A binder for this site on the bacterial small ribosomal subunit protein bS6 faced a mixed chemical problem. The target's strands displayed aliphatic and aromatic side chains close to acidic and basic ones, so covering the nonpolar surface also meant accommodating nearby charges. All structures and outcomes here were computed rather than measured, with each mutation's effect inferred from a predicted complex.

Target sequence: MPLYETMLIARQDLSPAQVDELAAGYAKIITDGDGTVLKTDNWGLKTLGYRIQKNKKGHYVLFNFDTQSPALLEMERLMRLSEDVLRYISVKVDAFAVEEEEPETTDEKKEAA

Starting nanobody, numbered sequentially along the chain: QVQLVESGGSLVQPGGSLRLSCAASGRTSSLQTTGWFRQAPGKEREFVAAIILAFEDTNYADSAKGRFTLSRDNTKNTVYLQMNSLKPDDTAVYYCAAVARLTLSANPNAYTYWGQGTQVTVSS

Predicted starting complex, target first:
Amino acid sequence: MPLYETMLIARQDLSPAQVDELAAGYAKIITDGDGTVLKTDNWGLKTLGYRIQKNKKGHYVLFNFDTQSPALLEMERLMRLSEDVLRYISVKVDAFAVEEEEPETTDEKKEAA
Amino acid sequence: QVQLVESGGSLVQPGGSLRLSCAASGRTSSLQTTGWFRQAPGKEREFVAAIILAFEDTNYADSAKGRFTLSRDNTKNTVYLQMNSLKPDDTAVYYCAAVARLTLSANPNAYTYWGQGTQVTVSS
Repeated sequence: MPLYETMLIARQDLSPAQVDELAAGYAKIITDGDGTVLKTDNWGLKTLGYRIQKNKKGHYVLFNFDTQSPALLEMERLMRLSEDVLRYISVKVDAFAVEEEEPETTDEKKEAA
Repeated sequence: QVQLVESGGSLVQPGGSLRLSCAASGRTSSLQTTGWFRQAPGKEREFVAAIILAFEDTNYADSAKGRFTLSRDNTKNTVYLQMNSLKPDDTAVYYCAAVARLTLSANPNAYTYWGQGTQVTVSS
């Protein structure tokens, strides 16, 4: 059960709503491929470490996926073709001993509810 | 299987500059982020800065912004922290941290690997 982390940098000119829609579209590719989106974390508009295609800033979105590589590769293929995506990277993450529970519900705290 | 070794800590005068190094060895190809933290005596560990290695995107604590700069030497698996305009409040043990995750988190718990620290002392 491979885990991946993908960072997407979208062009500066997109509105926050457009960035959310873009991110949801890529997340859907993963779920359509029977993967799970564990997290979508929009970091907002940030200054790039270096300029990409004359952009000085970009919208950063971080995804955590639980998915097989074919779905990930298809998502990346579409990111590479997109005019809205300046850069992306996916990294394989080591397996976790966590079942995607609530935050702060690790080995000590339980929800007694 | 990743080892981090900090170096470059020393005694400097207020207003001075110092460059810290964090050299990574072992299975470093999985590392995505290197961060710097510091801990003054009797205080809690405090975030200083982080860099995502592939993109060189950075996050700086407010106390470091404008004075400290992260950079990397790809060929040596080394990240540098250039510290300028040093103040007595910068006195601390500086720790290098790294993780196989794309993060600029200020939370120490986001980092898997830690060095043993290098002492920086800013004193007149």

In the binder's CDR1, Q32 rested against the target's V91. In CDR2, I52 met W43, F55 covered M7, I9, R87, Y88 and I89, and D57 hydrogen-bonded to Y60 and the G49 backbone. In CDR3, R101 formed a salt bridge with E5 and lay against V93 and F96. L102 packed against E5, L62, I89 and V91, its backbone hydrogen-bonding to E5, while L104 touched W43.

This nanobody was the first template, the best design so far and the one to which mutations were applied. Mutations always refer to the binder, and their contact partners to the target.

The first design, R101D, was predicted to weaken binding greatly. No reliable complex emerged. Aspartate probably replaced the attraction to E5 with repulsion, and offered little length for packing against V93 and F96.

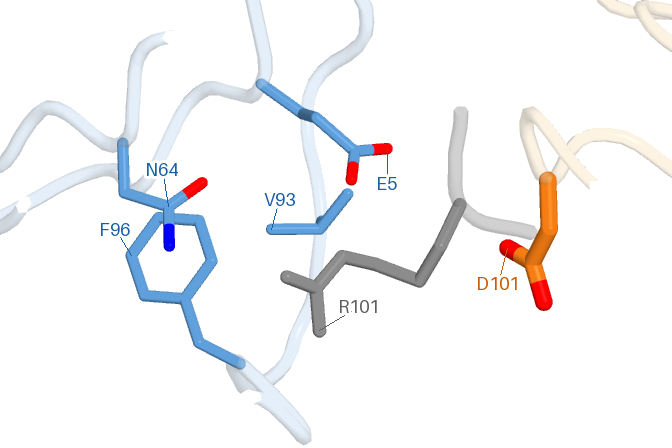
R101D near target E5, V93 and F96, with the old side chain gray, the new one orange and target residues blue. The close-ups each come from a single predicted structure, whose polar contacts are dashed; the description keeps to bonds found in a majority of the models.

With Q32Y and L102H, predicted affinity fell sharply. The binder's position became uncertain. Polar histidine may have suited the nonpolar L62, I89 and V91 poorly, though the tyrosine could also have contributed.

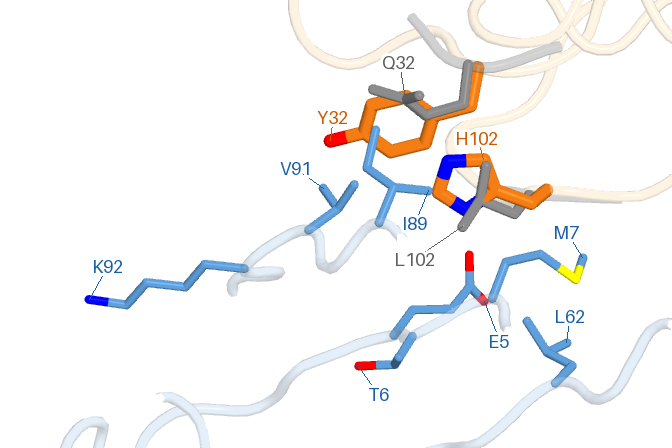
Q32Y and L102H with target E5, L62, I89 and V91.

Pairing Q32Y with A54G left predicted affinity about level, and the template stood. Y32 kept the V91 contact and hydrogen-bonded to the K92 backbone, and the G54 backbone bonded to R87, but L104 lost W43. Tyrosine was tolerated here, casting suspicion on histidine in the previous design.

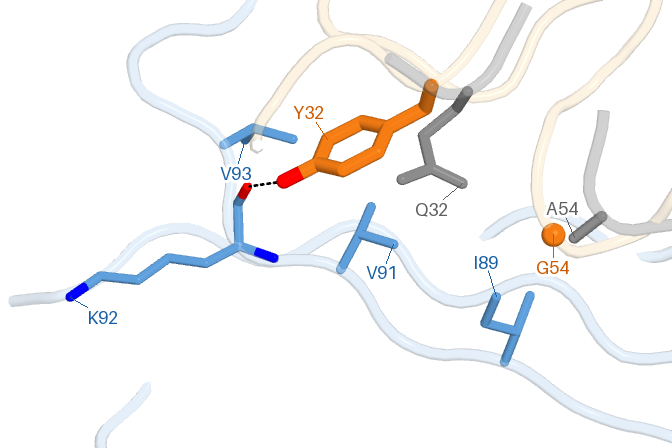
Q32Y and A54G with target I89, V91 and K92.

F55Q was predicted to impair binding. It gave no dependable pose. A polar amide was presumably a poor substitute for the ring that had covered M7, I9 and I89.

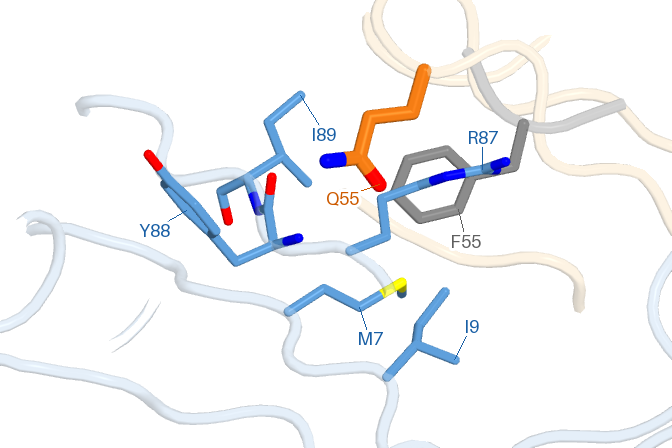
F55Q with target M7, I9, R87 and I89.

Predicted affinity dropped with R101K and L102F. Lysine kept the positive charge but lacked arginine's flat, multiply hydrogen-bonding tip, while phenylalanine added bulk near I89 and V91. Without a trustworthy complex, neither could be singled out.

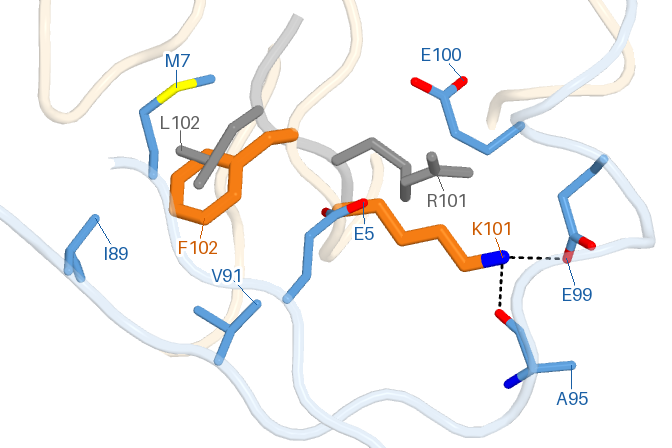
R101K and L102F with target E5, M7, I89 and V91.

F55Y with E56G was predicted to weaken binding severely. The binder found no convincing placement. E56 had only grazed G49, but glycine may have loosened CDR2, or tyrosine may have pushed a hydroxyl into the nonpolar patch around M7 and I9.

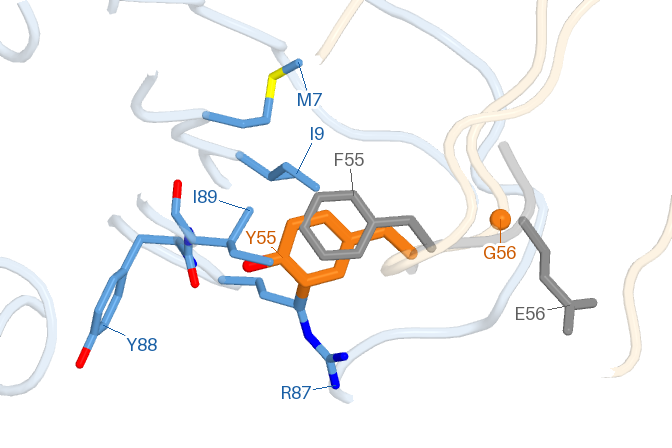
F55Y and E56G with target M7, I9 and I89.

R101P and L104F brought a steep fall in predicted affinity. The complex was poorly defined. Proline could not form the E5 salt bridge and may have distorted CDR3, obscuring any effect of phenylalanine beside W43.

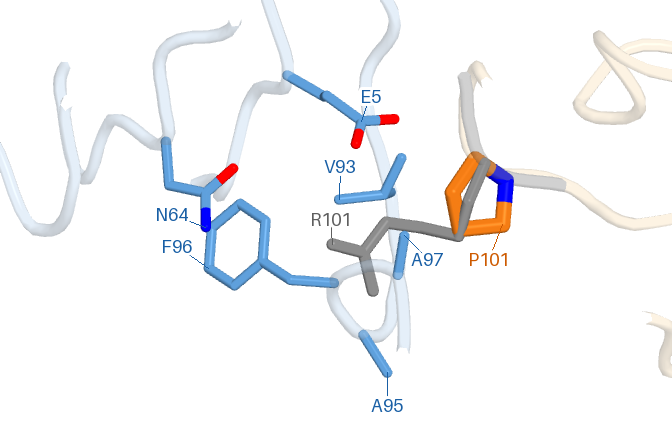
R101P with target E5, V93 and F96.

The combination of I52L and L102S was predicted to impair binding badly. No clear arrangement emerged. The swap beside W43 was conservative, so the likelier cause was small, polar serine leaving L62, I89 and V91 uncovered.

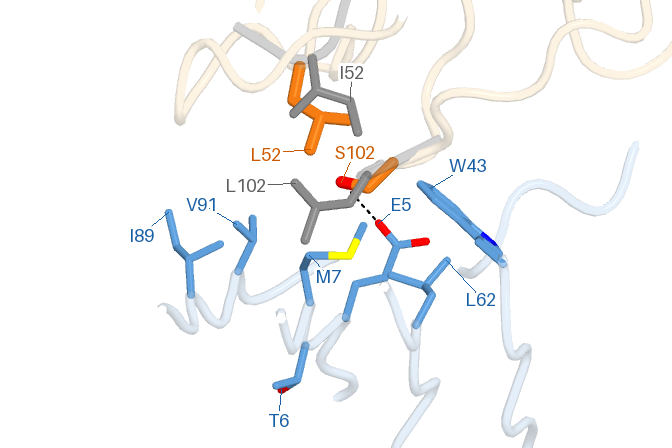
I52L and L102S with target W43, L62, I89 and V91.

For R101L with L102N, predicted affinity was far lower. The pose was again unreliable. This pair removed the charge facing E5 and put a polar group against nonpolar residues, and either mismatch might have sufficed.

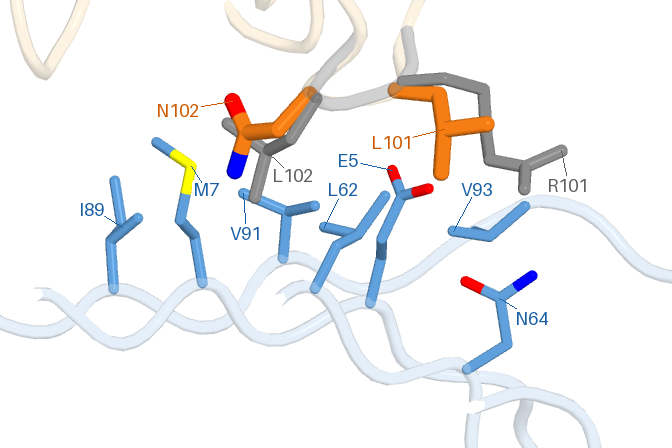
R101L and L102N laid onto the template's pose, with target E5, L62, I89 and V91.

L104E was predicted to strengthen binding. Glutamate kept leucine's contact with W43 and added a salt bridge to K46. Its methylenes could plausibly lie against the indole while its carboxylate reached the lysine. This design became the template.

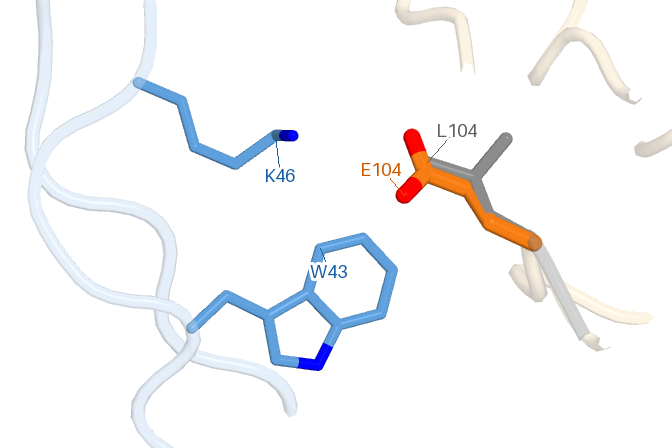
L104E with target W43 and K46, the old binder laid onto the new pose.

With E56S and D57Y, predicted affinity rose. S56 settled against Y50, which glutamate had only brushed. In the template, D57 had formed its own salt bridge with K46 and touched Y60, whereas Y57 packed against both. With E104 available to pair with K46, a broad ring may have been more useful than a second acid. Both mutations were carried forward.

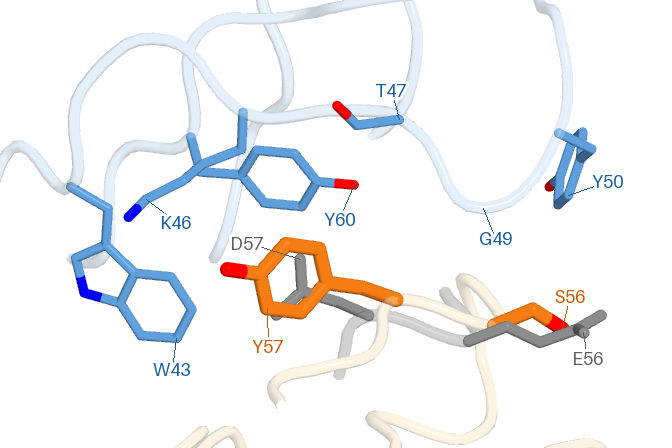
E56S and D57Y with target K46, Y50 and Y60.

F55R with L102V was predicted to weaken binding markedly. No credible complex formed. Arginine brought positive charge toward R87 and a nonpolar patch, while the shorter valine may not have spanned L62, I89 and V91.

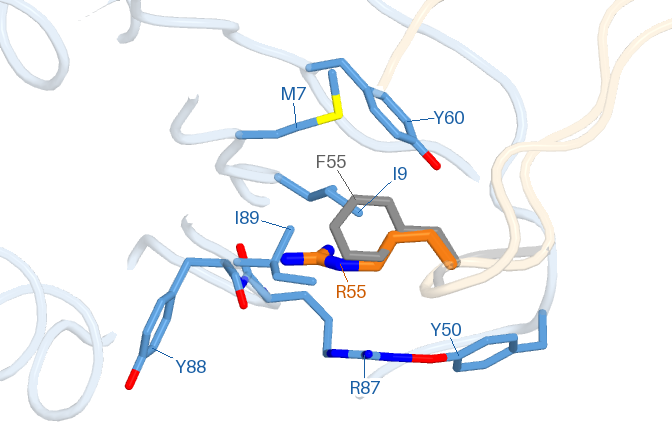
F55R laid onto the template's pose, with target M7, I9, R87 and I89.

Predicted affinity fell a long way with F55I and Y57I. The binder's placement was unresolved. Both side chains were hydrophobic, but beta-branched isoleucine perhaps lacked the reach or shape to cover M7 and I9 from one position, or K46 and Y60 from the other.

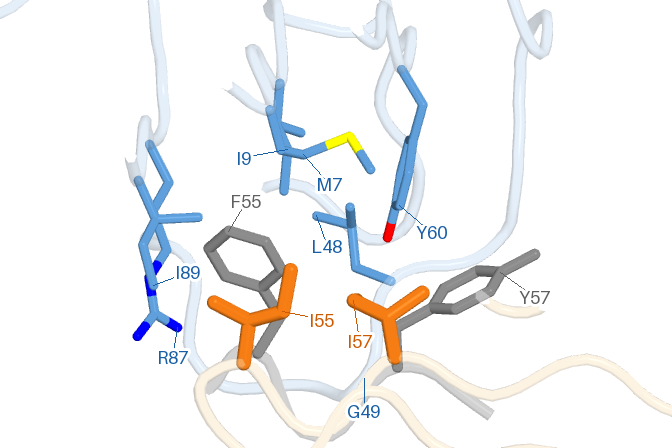
F55I and Y57I with target M7, I9, Y60 and I89.

A54M was predicted to impair binding. Methionine packed against I89 and Y57 gained contact with W43, but the template's backbone hydrogen bond from A54 to R87 disappeared. Since glycine had also made that bond, a small residue probably let the loop approach more closely.

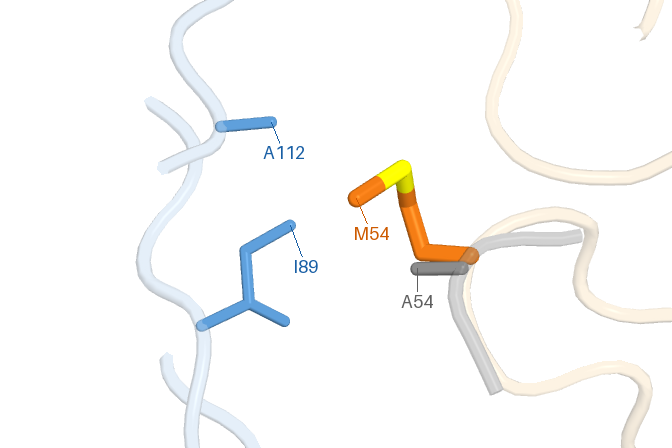
A54M with target I89.

T34M and S56E together made no appreciable difference to predicted affinity, and were not kept. Position 34 had no persistent target contact either way, and the restored E56 only skimmed G49 and Y50. That suggested Y57, more than S56, lay behind their earlier joint gain.

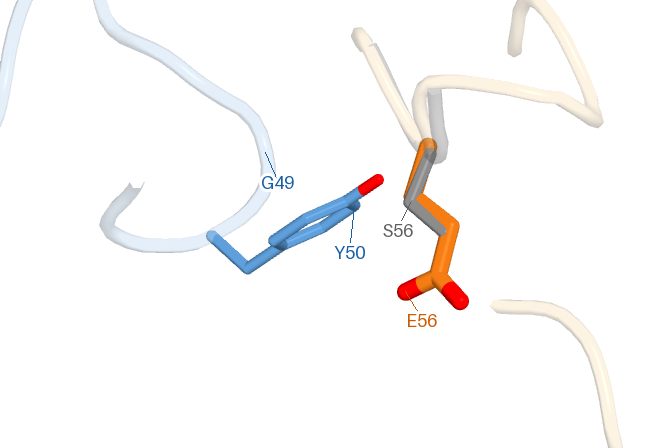
S56E with target G49 and Y50.

F55L with L102M left predicted binding essentially unchanged, so the template stayed. L55 held M7, R87 and I89 but lost I9. M102 kept E5 and I89, trading L62 and V91 for M7, while R101 lost a hydrogen bond to the A95 backbone. Both positions apparently tolerated other nonpolar residues with enough reach.

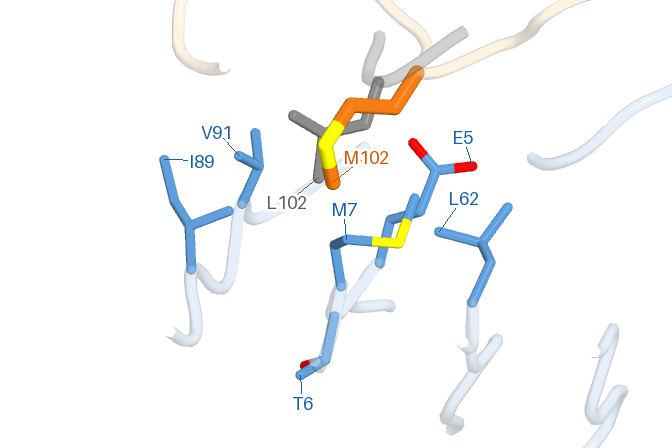
L102M with target E5, M7, L62, I89 and V91.

I52L with L102F was predicted to improve binding. L52 met W43 as isoleucine had. F102 retained all of leucine's contacts, including the backbone hydrogen bond to E5, and extended to M7. Fuller coverage was a plausible cause, although neither mutation was tested alone. The earlier losses involving these mutations may therefore have reflected their partners, R101K and L102S, or the older template. This design became the template.

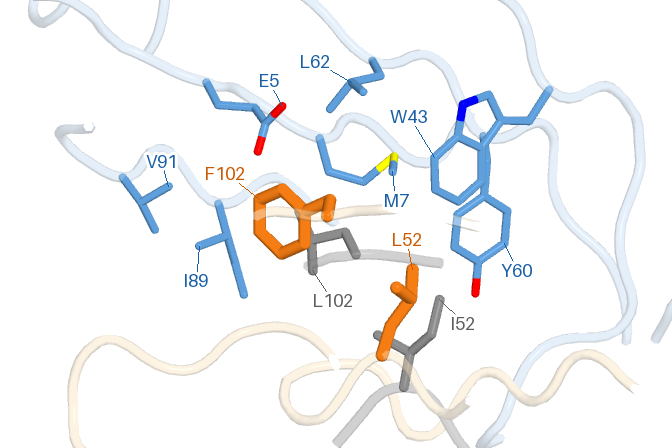
I52L and L102F with target M7, W43, L62, I89 and V91.

R101Y and T103F were predicted to weaken binding substantially. The complex could not be placed with confidence. Tyrosine removed a positive charge near K39, but also the ability to form the E5 salt bridge, which probably mattered more. Bulk at position 103, where threonine had just grazed W43, may have added to the loss.

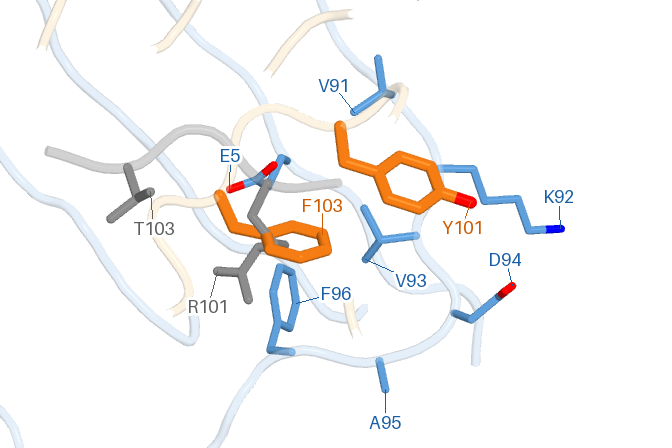
R101Y and T103F with target E5, V93 and F96.

The best design carried I52L, E56S, D57Y, L102F and L104E. Its predicted binding was far stronger than the starting nanobody's, though its modelled interface was only moderately confident.

Final sequence: QVQLVESGGSLVQPGGSLRLSCAASGRTSSLQTTGWFRQAPGKEREFVAAILLAFSYTNYADSAKGRFTLSRDNTKNTVYLQMNSLKPDDTAVYYCAAVARFTESANPNAYTYWGQGTQVTVSS

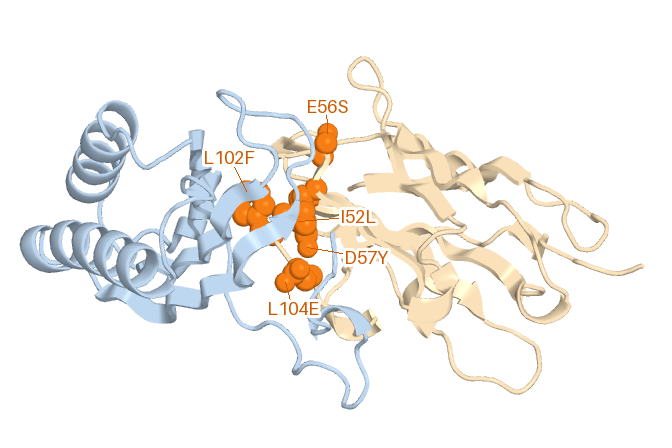
The final complex, with the target pale blue, the binder pale orange and side chains that differ from the start as orange spheres.

Overall, the predictions favored a nonpolar center flanked by matched charges. In the center, the binder needed sizeable hydrophobic residues: phenylalanine at 55 over the target's M7, I9 and I89, and phenylalanine at 102 over M7, L62, I89 and V91, with leucine and methionine, respectively, tolerated as a pair. On the flanks, the predictions favored arginine at 101 facing E5 and glutamate at 104 reaching past W43 to K46. Tyrosine at 57 against K46 and Y60, an aliphatic residue at 52 against W43, and a small residue at 54 near R87 completed the interface.

The predictions argued against bulk at 54, against polar, charged or beta-branched residues at 55 and 102, and against replacing R101, even with lysine. Many of those warnings came from paired mutations, so they were less certain than the ones from R101D, F55Q and A54M alone.